Client: The target is a DNA-binding MarR family transcriptional regulator from Microbacterium.

Its sequence is: MISTPPTAILDQVLALVTLFSSDMERSDRELGLSPSRTHLLWLLQLNGPQTQRQLAESMTVSPRNITGLVDALVETGFVTREPHPDDRRAVLVTLTTHGHDTMTRMQADHEQLADDLLRDLSPDRRERFSADVATVTATLAQLIAQHEASQ

The starting nanobody is: DVQLVESGGGLVQPGGSLRLSCAASGFTIIAYTMGWFRQAPGKEREFIGAIIGGFGFLYYAVSEKGRFTISRDNSKNTLYLQMNSLRPEDTAVYYCAALSKLEMLSRPENYDYWGQGTLVTVSS

Co-folded model of the target and the binder:
Amino acid sequence: MISTPPTAILDQVLALVTLFSSDMERSDRELGLSPSRTHLLWLLQLNGPQTQRQLAESMTVSPRNITGLVDALVETGFVTREPHPDDRRAVLVTLTTHGHDTMTRMQADHEQLADDLLRDLSPDRRERFSADVATVTATLAQLIAQHEASQ
Amino acid sequence: DVQLVESGGGLVQPGGSLRLSCAASGFTIIAYTMGWFRQAPGKEREFIGAIIGGFGFLYYAVSEKGRFTISRDNSKNTLYLQMNSLRPEDTAVYYCAALSKLEMLSRPENYDYWGQGTLVTVSS
């Protein structure tokens, strides 16, 4: 019986990250989106209409950057700028019907992918997998925090 | 067994600061959306904000004015709410909650697990 070396396990995790990244790039490309535009649409889907200032703060980007993202999403039909009911100098960025339908479909595809990825794992195996991923994730977070503290 | 335990509540003067903690056991907070709510006497439960799963994206209630900050320490499996410039109207029981499926964040009925709450009193 041959045990898997730790470096081989790490390489398997890195292969998963690469596959997920490639699939997200494909999905964005098919929808005419980018990672930043998709992130902005998720903020609207999950938190409702927001000002550009609120979006910029949530995304940790500059006011100029957020304006460019919103402009692109208005031009491609995903969002609109609506008058703010309580501040006439402010506008709310709001999902269009197309934006909402796109994000609802994306959410359903995410759920389906999770089901498909795990279909060959029994419930007990899924729980063990979840626990092991959590353990490795916590260790990595701790190692990153320790490194940053030594800077 | 899943458990959320809030702590850090208490009496504070207006203009003061307070940091609430929410210790989670039975699950890993990085895998969940973790939210903060509050409920003042006679009022409905009010969404404050949330932090989403692995990426840690932060969402705050549209009415939030930047006095509250959500963070987490994944190595301690603990969620935090930093509250600054406190006012008497911030007096409420503060709850943490966990949401396993991605849903509208401001709806309390979407959350699967709740803590018992911690009382914050801001007295003038």

Consultant: All the structures here are modeled, and every effect on binding is a prediction drawn from them, not a measurement.

Client: With residues numbered sequentially along each chain, is the nanobody's L102P mutant predicted to bind less well than the starting design?

Consultant: Yes, less well, so the start remains our reference, the best design so far. There, L102 in the binder's CDR3 loop rests against the target's W42 and L46, and its backbone hydrogen-bonds to the target's Q107. The mutant has no reliable bound pose, so its contacts are unknown. Proline lacks a backbone NH, restricts the loop's shape and has less reach than leucine, any of which could disturb this arrangement.

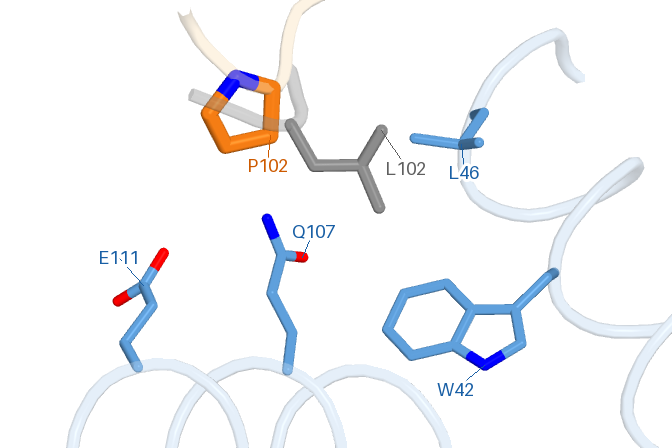
Binder mutation L102P beside target W42, L46, Q107 and E111, with the old side chain gray, the new one orange and the target's residues blue. In every panel, a dashed line is a polar contact in that particular model; only those that persist from model to model count as bonds in the text.

Client: Would you label F57S a gain, a loss or neutral for binding?

Consultant: A predicted loss. F57, in the binder's CDR2, lays its ring against the target's H39. With serine, the binder cannot be placed on the target with confidence. A likely explanation is that so short a side chain cannot replace the broad surface that phenylalanine offers the histidine ring.

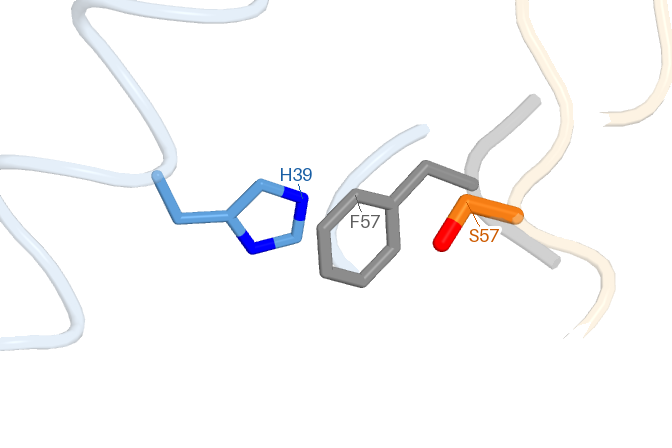
Binder mutation F57S, shown with target H39.

Client: Would L105F help or hurt the interaction?

Consultant: It is predicted to hurt. The binder's L105, in CDR3, holds the target's L46 in two ways, by nonpolar contact and by a hydrogen bond between their backbones. How the mutant would sit is uncertain. Phenylalanine is also hydrophobic, so I suspect shape: a larger, rigid ring may not fit where the main chains come so close.

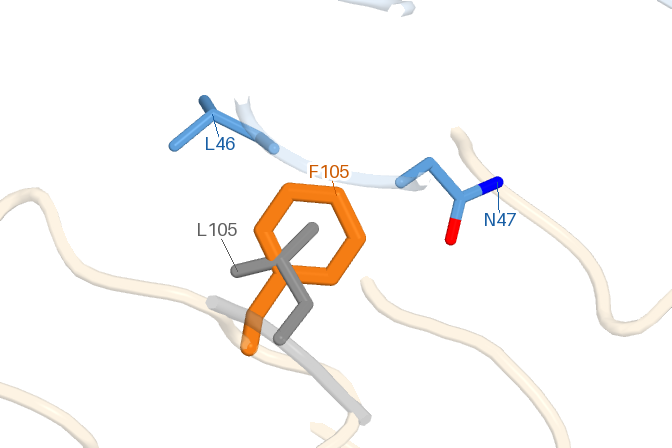
Binder mutation L105F, overlaid on the reference pose, with target L46 and N47.

Client: Does the L102I mutant bind less well than the reference?

Consultant: Yes, the prediction is weaker binding. Leucine's fit against target W42 and L46 gives way to a complex too uncertain to interpret. Isoleucine has the same size and a similarly oily character, but it branches next to the backbone. That suggests this site is sensitive to where the bulk lies, and that even a conservative swap can be costly.

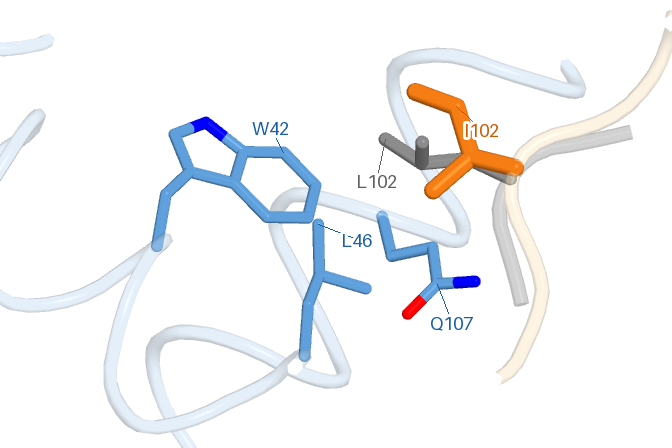
Binder mutation L102I near target W42, L46 and Q107.

Client: Is Y59L a gain, a loss or neutral?

Consultant: A loss in modeled binding. In the reference, Y59 of the binder's CDR2 lies against the target's L43, L46 and N47. Leucine might seem a natural partner for those leucines, yet no dependable pose emerges. It gives up both the ring and the hydroxyl, and a purely aliphatic side chain may be a poor neighbor for the polar N47.

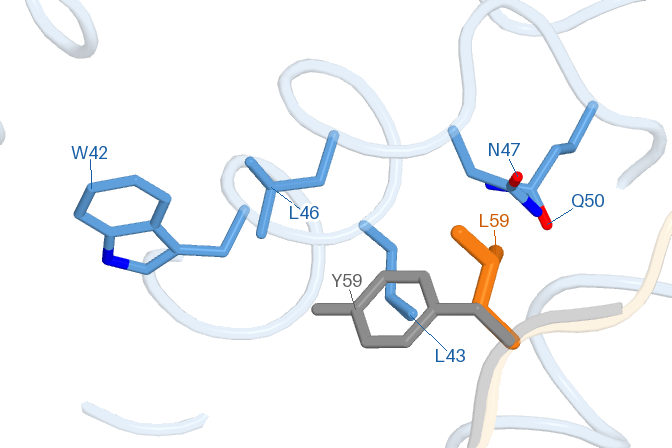
Binder mutation Y59L, laid onto the reference pose, among target W42, L43, L46, N47 and Q50.

Client: Would L102K help or hurt?

Consultant: Hurt, going by the prediction, which leaves the binder's placement unresolved. Lysine would bring a charge to the spot where leucine meets target W42 and L46, and burying a charge without a partner is expensive. Taken with proline and isoleucine, it points to a patch that prefers a nonpolar side chain of leucine's particular shape.

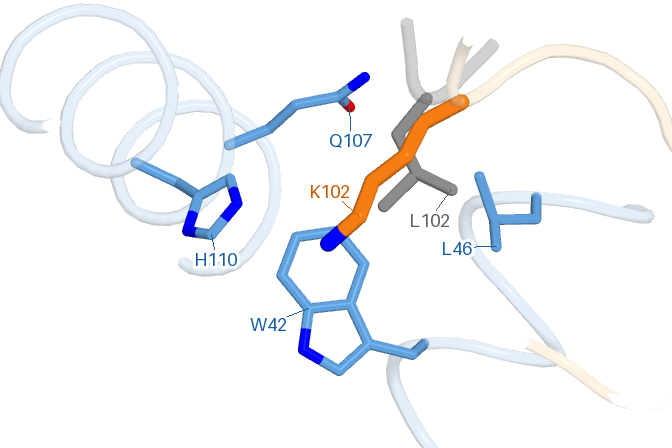
Binder mutation L102K with target W42, L46, Q107 and H110.

Client: Does the F57W mutant bind the target less well than the reference?

Consultant: No, it is predicted to bind better, and it becomes the new reference. Phenylalanine touches only the target's H39. Tryptophan keeps that contact, adds a hydrogen bond to H39 and extends to the target's W42. Its indole offers both a wider aromatic face and an NH donor, which plausibly explains the improvement.

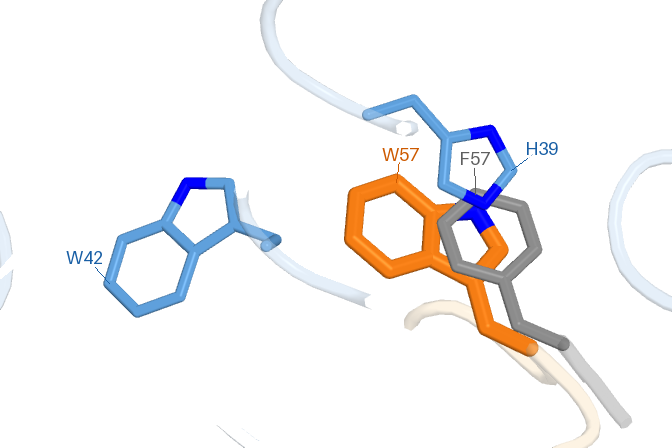
Binder mutation F57W beside target H39 and W42.

Client: How would you label W57N: gain, loss or neutral?

Consultant: A large predicted loss. The binder's W57 both covers and hydrogen-bonds to target H39 while touching W42, whereas the asparagine mutant yields no trustworthy complex. Asparagine can also donate a hydrogen bond, so a donor alone seems insufficient without the ring's reach and surface.

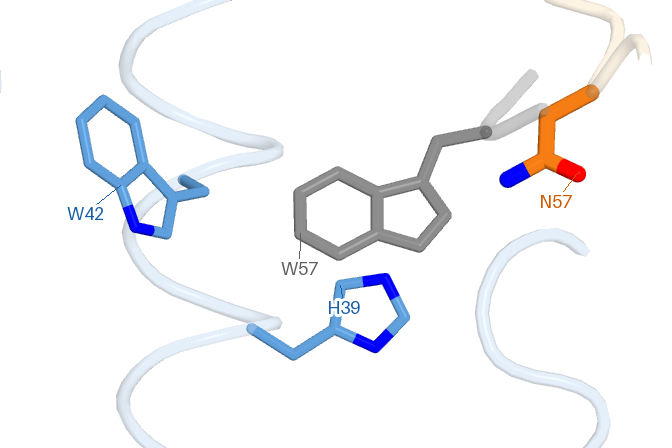
Binder mutation W57N, shown with target H39 and W42.

Client: Would W57L help or hurt the interaction?

Consultant: It is expected to hurt badly. The model cannot settle on a binding arrangement, so I can't say whether any contact with target H39 or W42 survives. Leucine is hydrophobic, but it has neither a flat face nor a side-chain donor. Since serine and asparagine also fare poorly here, the position appears to need an aromatic ring, and W57 stays.

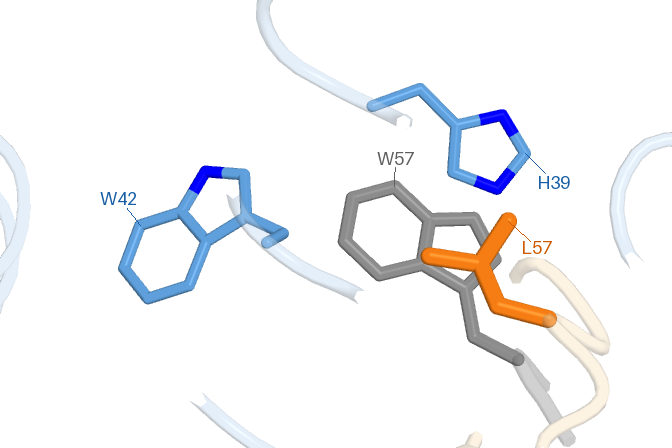
Binder mutation W57L next to target H39 and W42.

Client: Does the Y59S mutant bind less well than the reference?

Consultant: No, its predicted binding is far better. Tyrosine's contacts with target L43, L46 and N47 are exchanged for a serine hydrogen bond to N47. Elsewhere, binder I52 now meets target L46, the backbone of binder Y60 hydrogen-bonds to target Q50, and binder L105 reaches target N47. My inference is that a small polar residue satisfies N47 while letting its neighbors settle closer. The reference now carries F57W and Y59S.

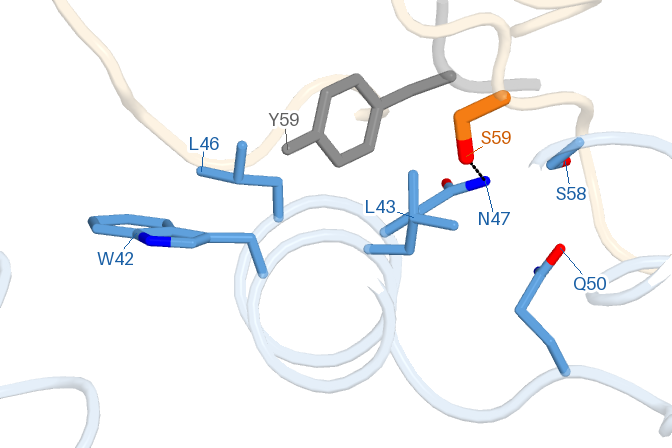
Binder mutation Y59S among target W42, L43, L46, N47, Q50 and S58.

Client: Gain, loss or neutral for T28S?

Consultant: Neutral, as predicted binding is about the same. T28, in the binder's CDR1, sits against the target's A134, and serine, lacking the methyl group, only grazes it. That contact apparently contributes little. The reference keeps T28.

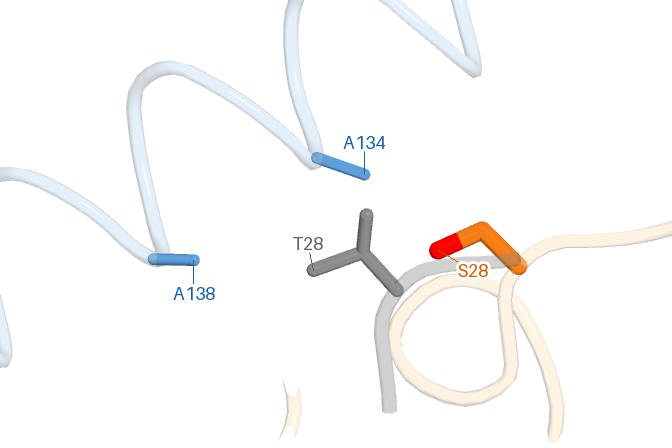
Binder mutation T28S near target A134 and A138.

Client: Would M104W help or hurt?

Consultant: Neither, really, in the prediction. The binder's M104, in CDR3, lies against target L46 and N47. Tryptophan retains both and adds target G48, while the binder's framework residue S75 picks up target Q142. The added contacts bring no clear benefit, and the structure doesn't show why. Touching more of the target is not necessarily an improvement, and the reference is unchanged.

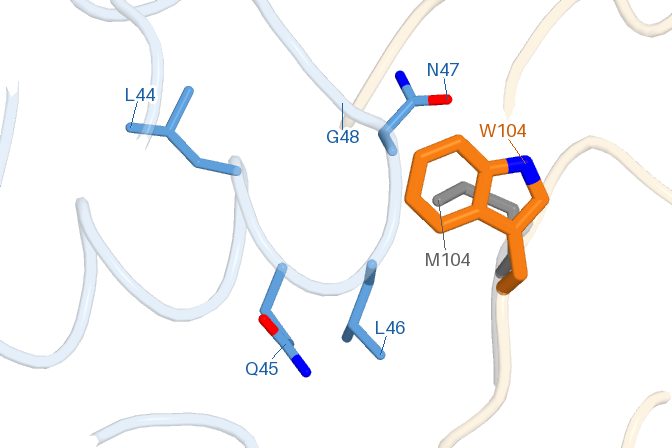
Binder mutation M104W along target L44, Q45, L46, N47 and G48.

Client: Does the S59R mutant bind less well than the reference?

Consultant: Yes, it is predicted to bind far less well. Serine hydrogen-bonds to target N47, but with arginine there is no credible pose to inspect. A long, charged side chain probably undoes the close fit. Size alone can't explain this position, though, because leucine does worse than the larger tyrosine. The two better residues share a hydroxyl, and the smaller of them is preferred.

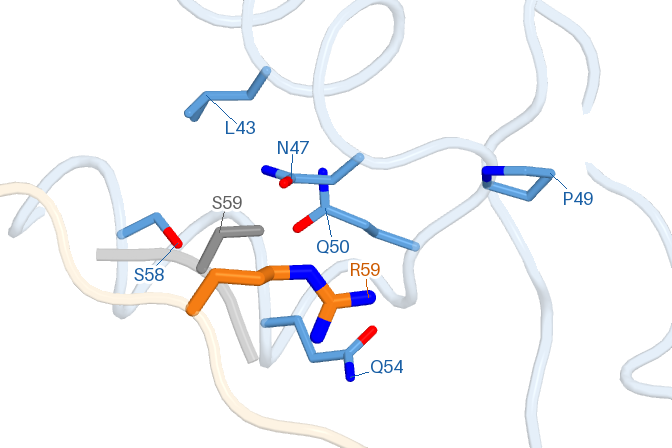
Binder mutation S59R with target L43, N47, P49, Q50, Q54 and S58.

Client: Would you call M104K a gain, a loss or neutral?

Consultant: A predicted gain. Methionine's contacts with target L46 and N47 are replaced by a hydrogen bond from lysine to the backbone of target Q45, and binder F55 comes to rest on target M24. Q45 lies near the end of a helix, where free carbonyls can welcome a positively charged donor. That may be why lysine helps where tryptophan's extra surface does not, although the F55 contact could also contribute. M104K joins F57W and Y59S in the reference.

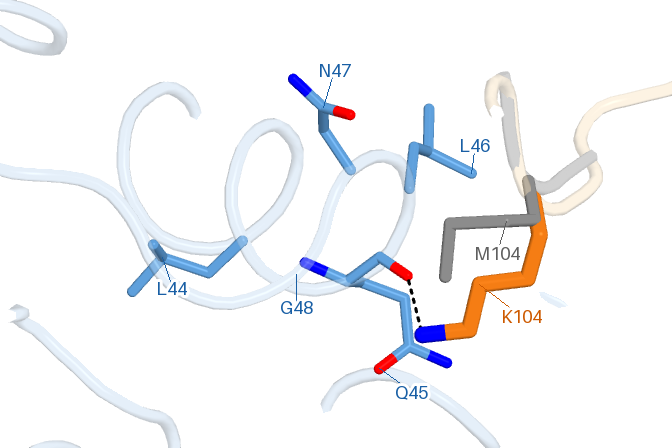
Binder mutation M104K along target L44, Q45, L46, N47 and G48.

Client: Would L105V help or hurt the interaction?

Consultant: It hurts modeled binding. Valine keeps leucine's backbone hydrogen bond to target L46 and still touches L46 and N47, so the local contacts don't explain the drop. The visible difference is elsewhere, as binder F55 loses touch with target M24. Perhaps the shorter side chain fills the space less snugly and shifts the binder a little.

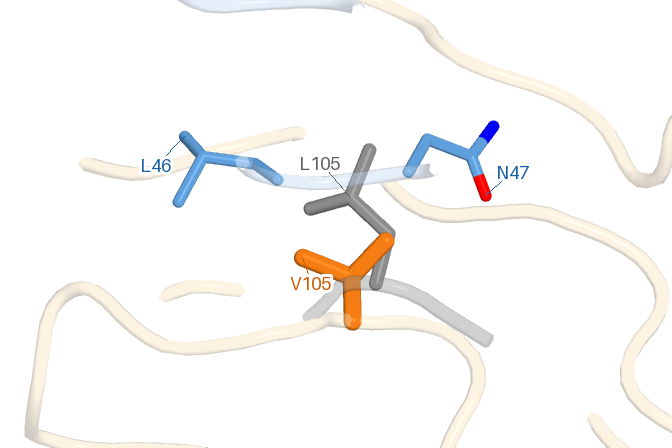
Binder mutation L105V beside target L46 and N47.

Client: Does the L105D mutant bind less well than the reference?

Consultant: Yes, much less well by prediction. Leucine nestles against target L46 and N47, while the aspartate mutant has no well-defined place on the target. A carboxylate would probably have to shed water beside L46 with nothing to offset its charge. Together with phenylalanine and valine, this suggests that both nonpolar character and fit matter, so L105 stays.

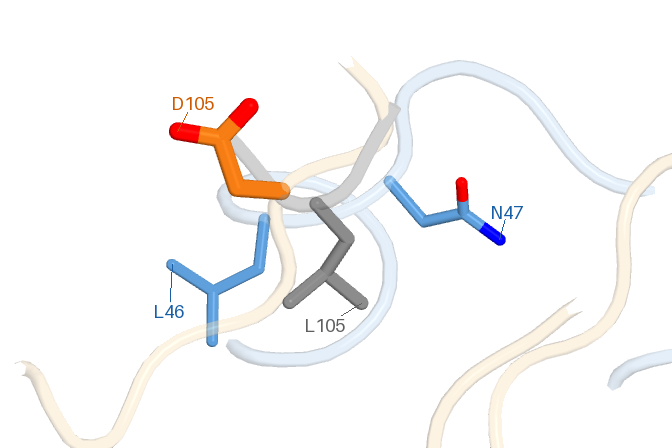
Binder mutation L105D, superimposed on the reference pose, with target L46 and N47.

Client: Which design ranks highest overall?

Consultant: The one carrying F57W, Y59S and M104K. It is predicted to bind far better than the start, and its interface is modeled with confidence.

Its sequence is: DVQLVESGGGLVQPGGSLRLSCAASGFTIIAYTMGWFRQAPGKEREFIGAIIGGFGWLSYAVSEKGRFTISRDNSKNTLYLQMNSLRPEDTAVYYCAALSKLEKLSRPENYDYWGQGTLVTVSS

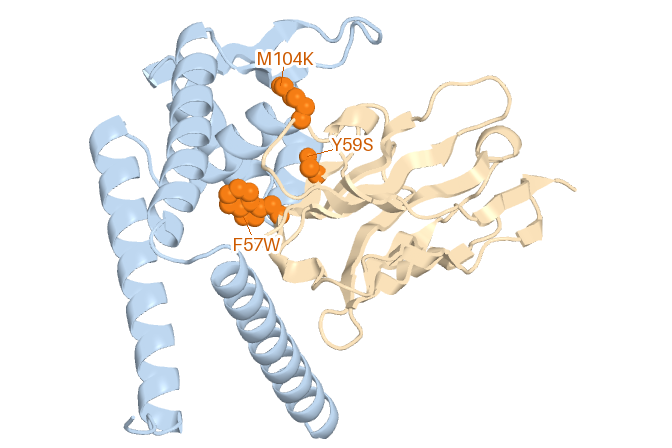
The whole final complex, with the target pale blue, the binder pale orange and the side chains from F57W, Y59S and M104K as orange spheres.

Client: What does this target want from a binder?

Consultant: The predictions favor a binder whose CDR2 and CDR3 gather around the target's helix from H39 to N47. On the binder, they favor a large aromatic with a donor at 57, to engage target H39 and W42, and a small hydroxyl side chain at 59, to bond with target N47. They prefer leucine at both 102 and 105, against target L46, and lysine at 104, reaching the backbone of target Q45. The binder's main chain adds support, with L58 and Y60 through V62 hydrogen-bonding to a target surface formed by N47, Q50, Q54 and S58.

They argue against nonaromatic residues at binder position 57, leucine or arginine at 59, and charge or altered shape at 102 and 105. Trimming the side chain at 28 or adding aromatic bulk at 104 makes little predicted difference.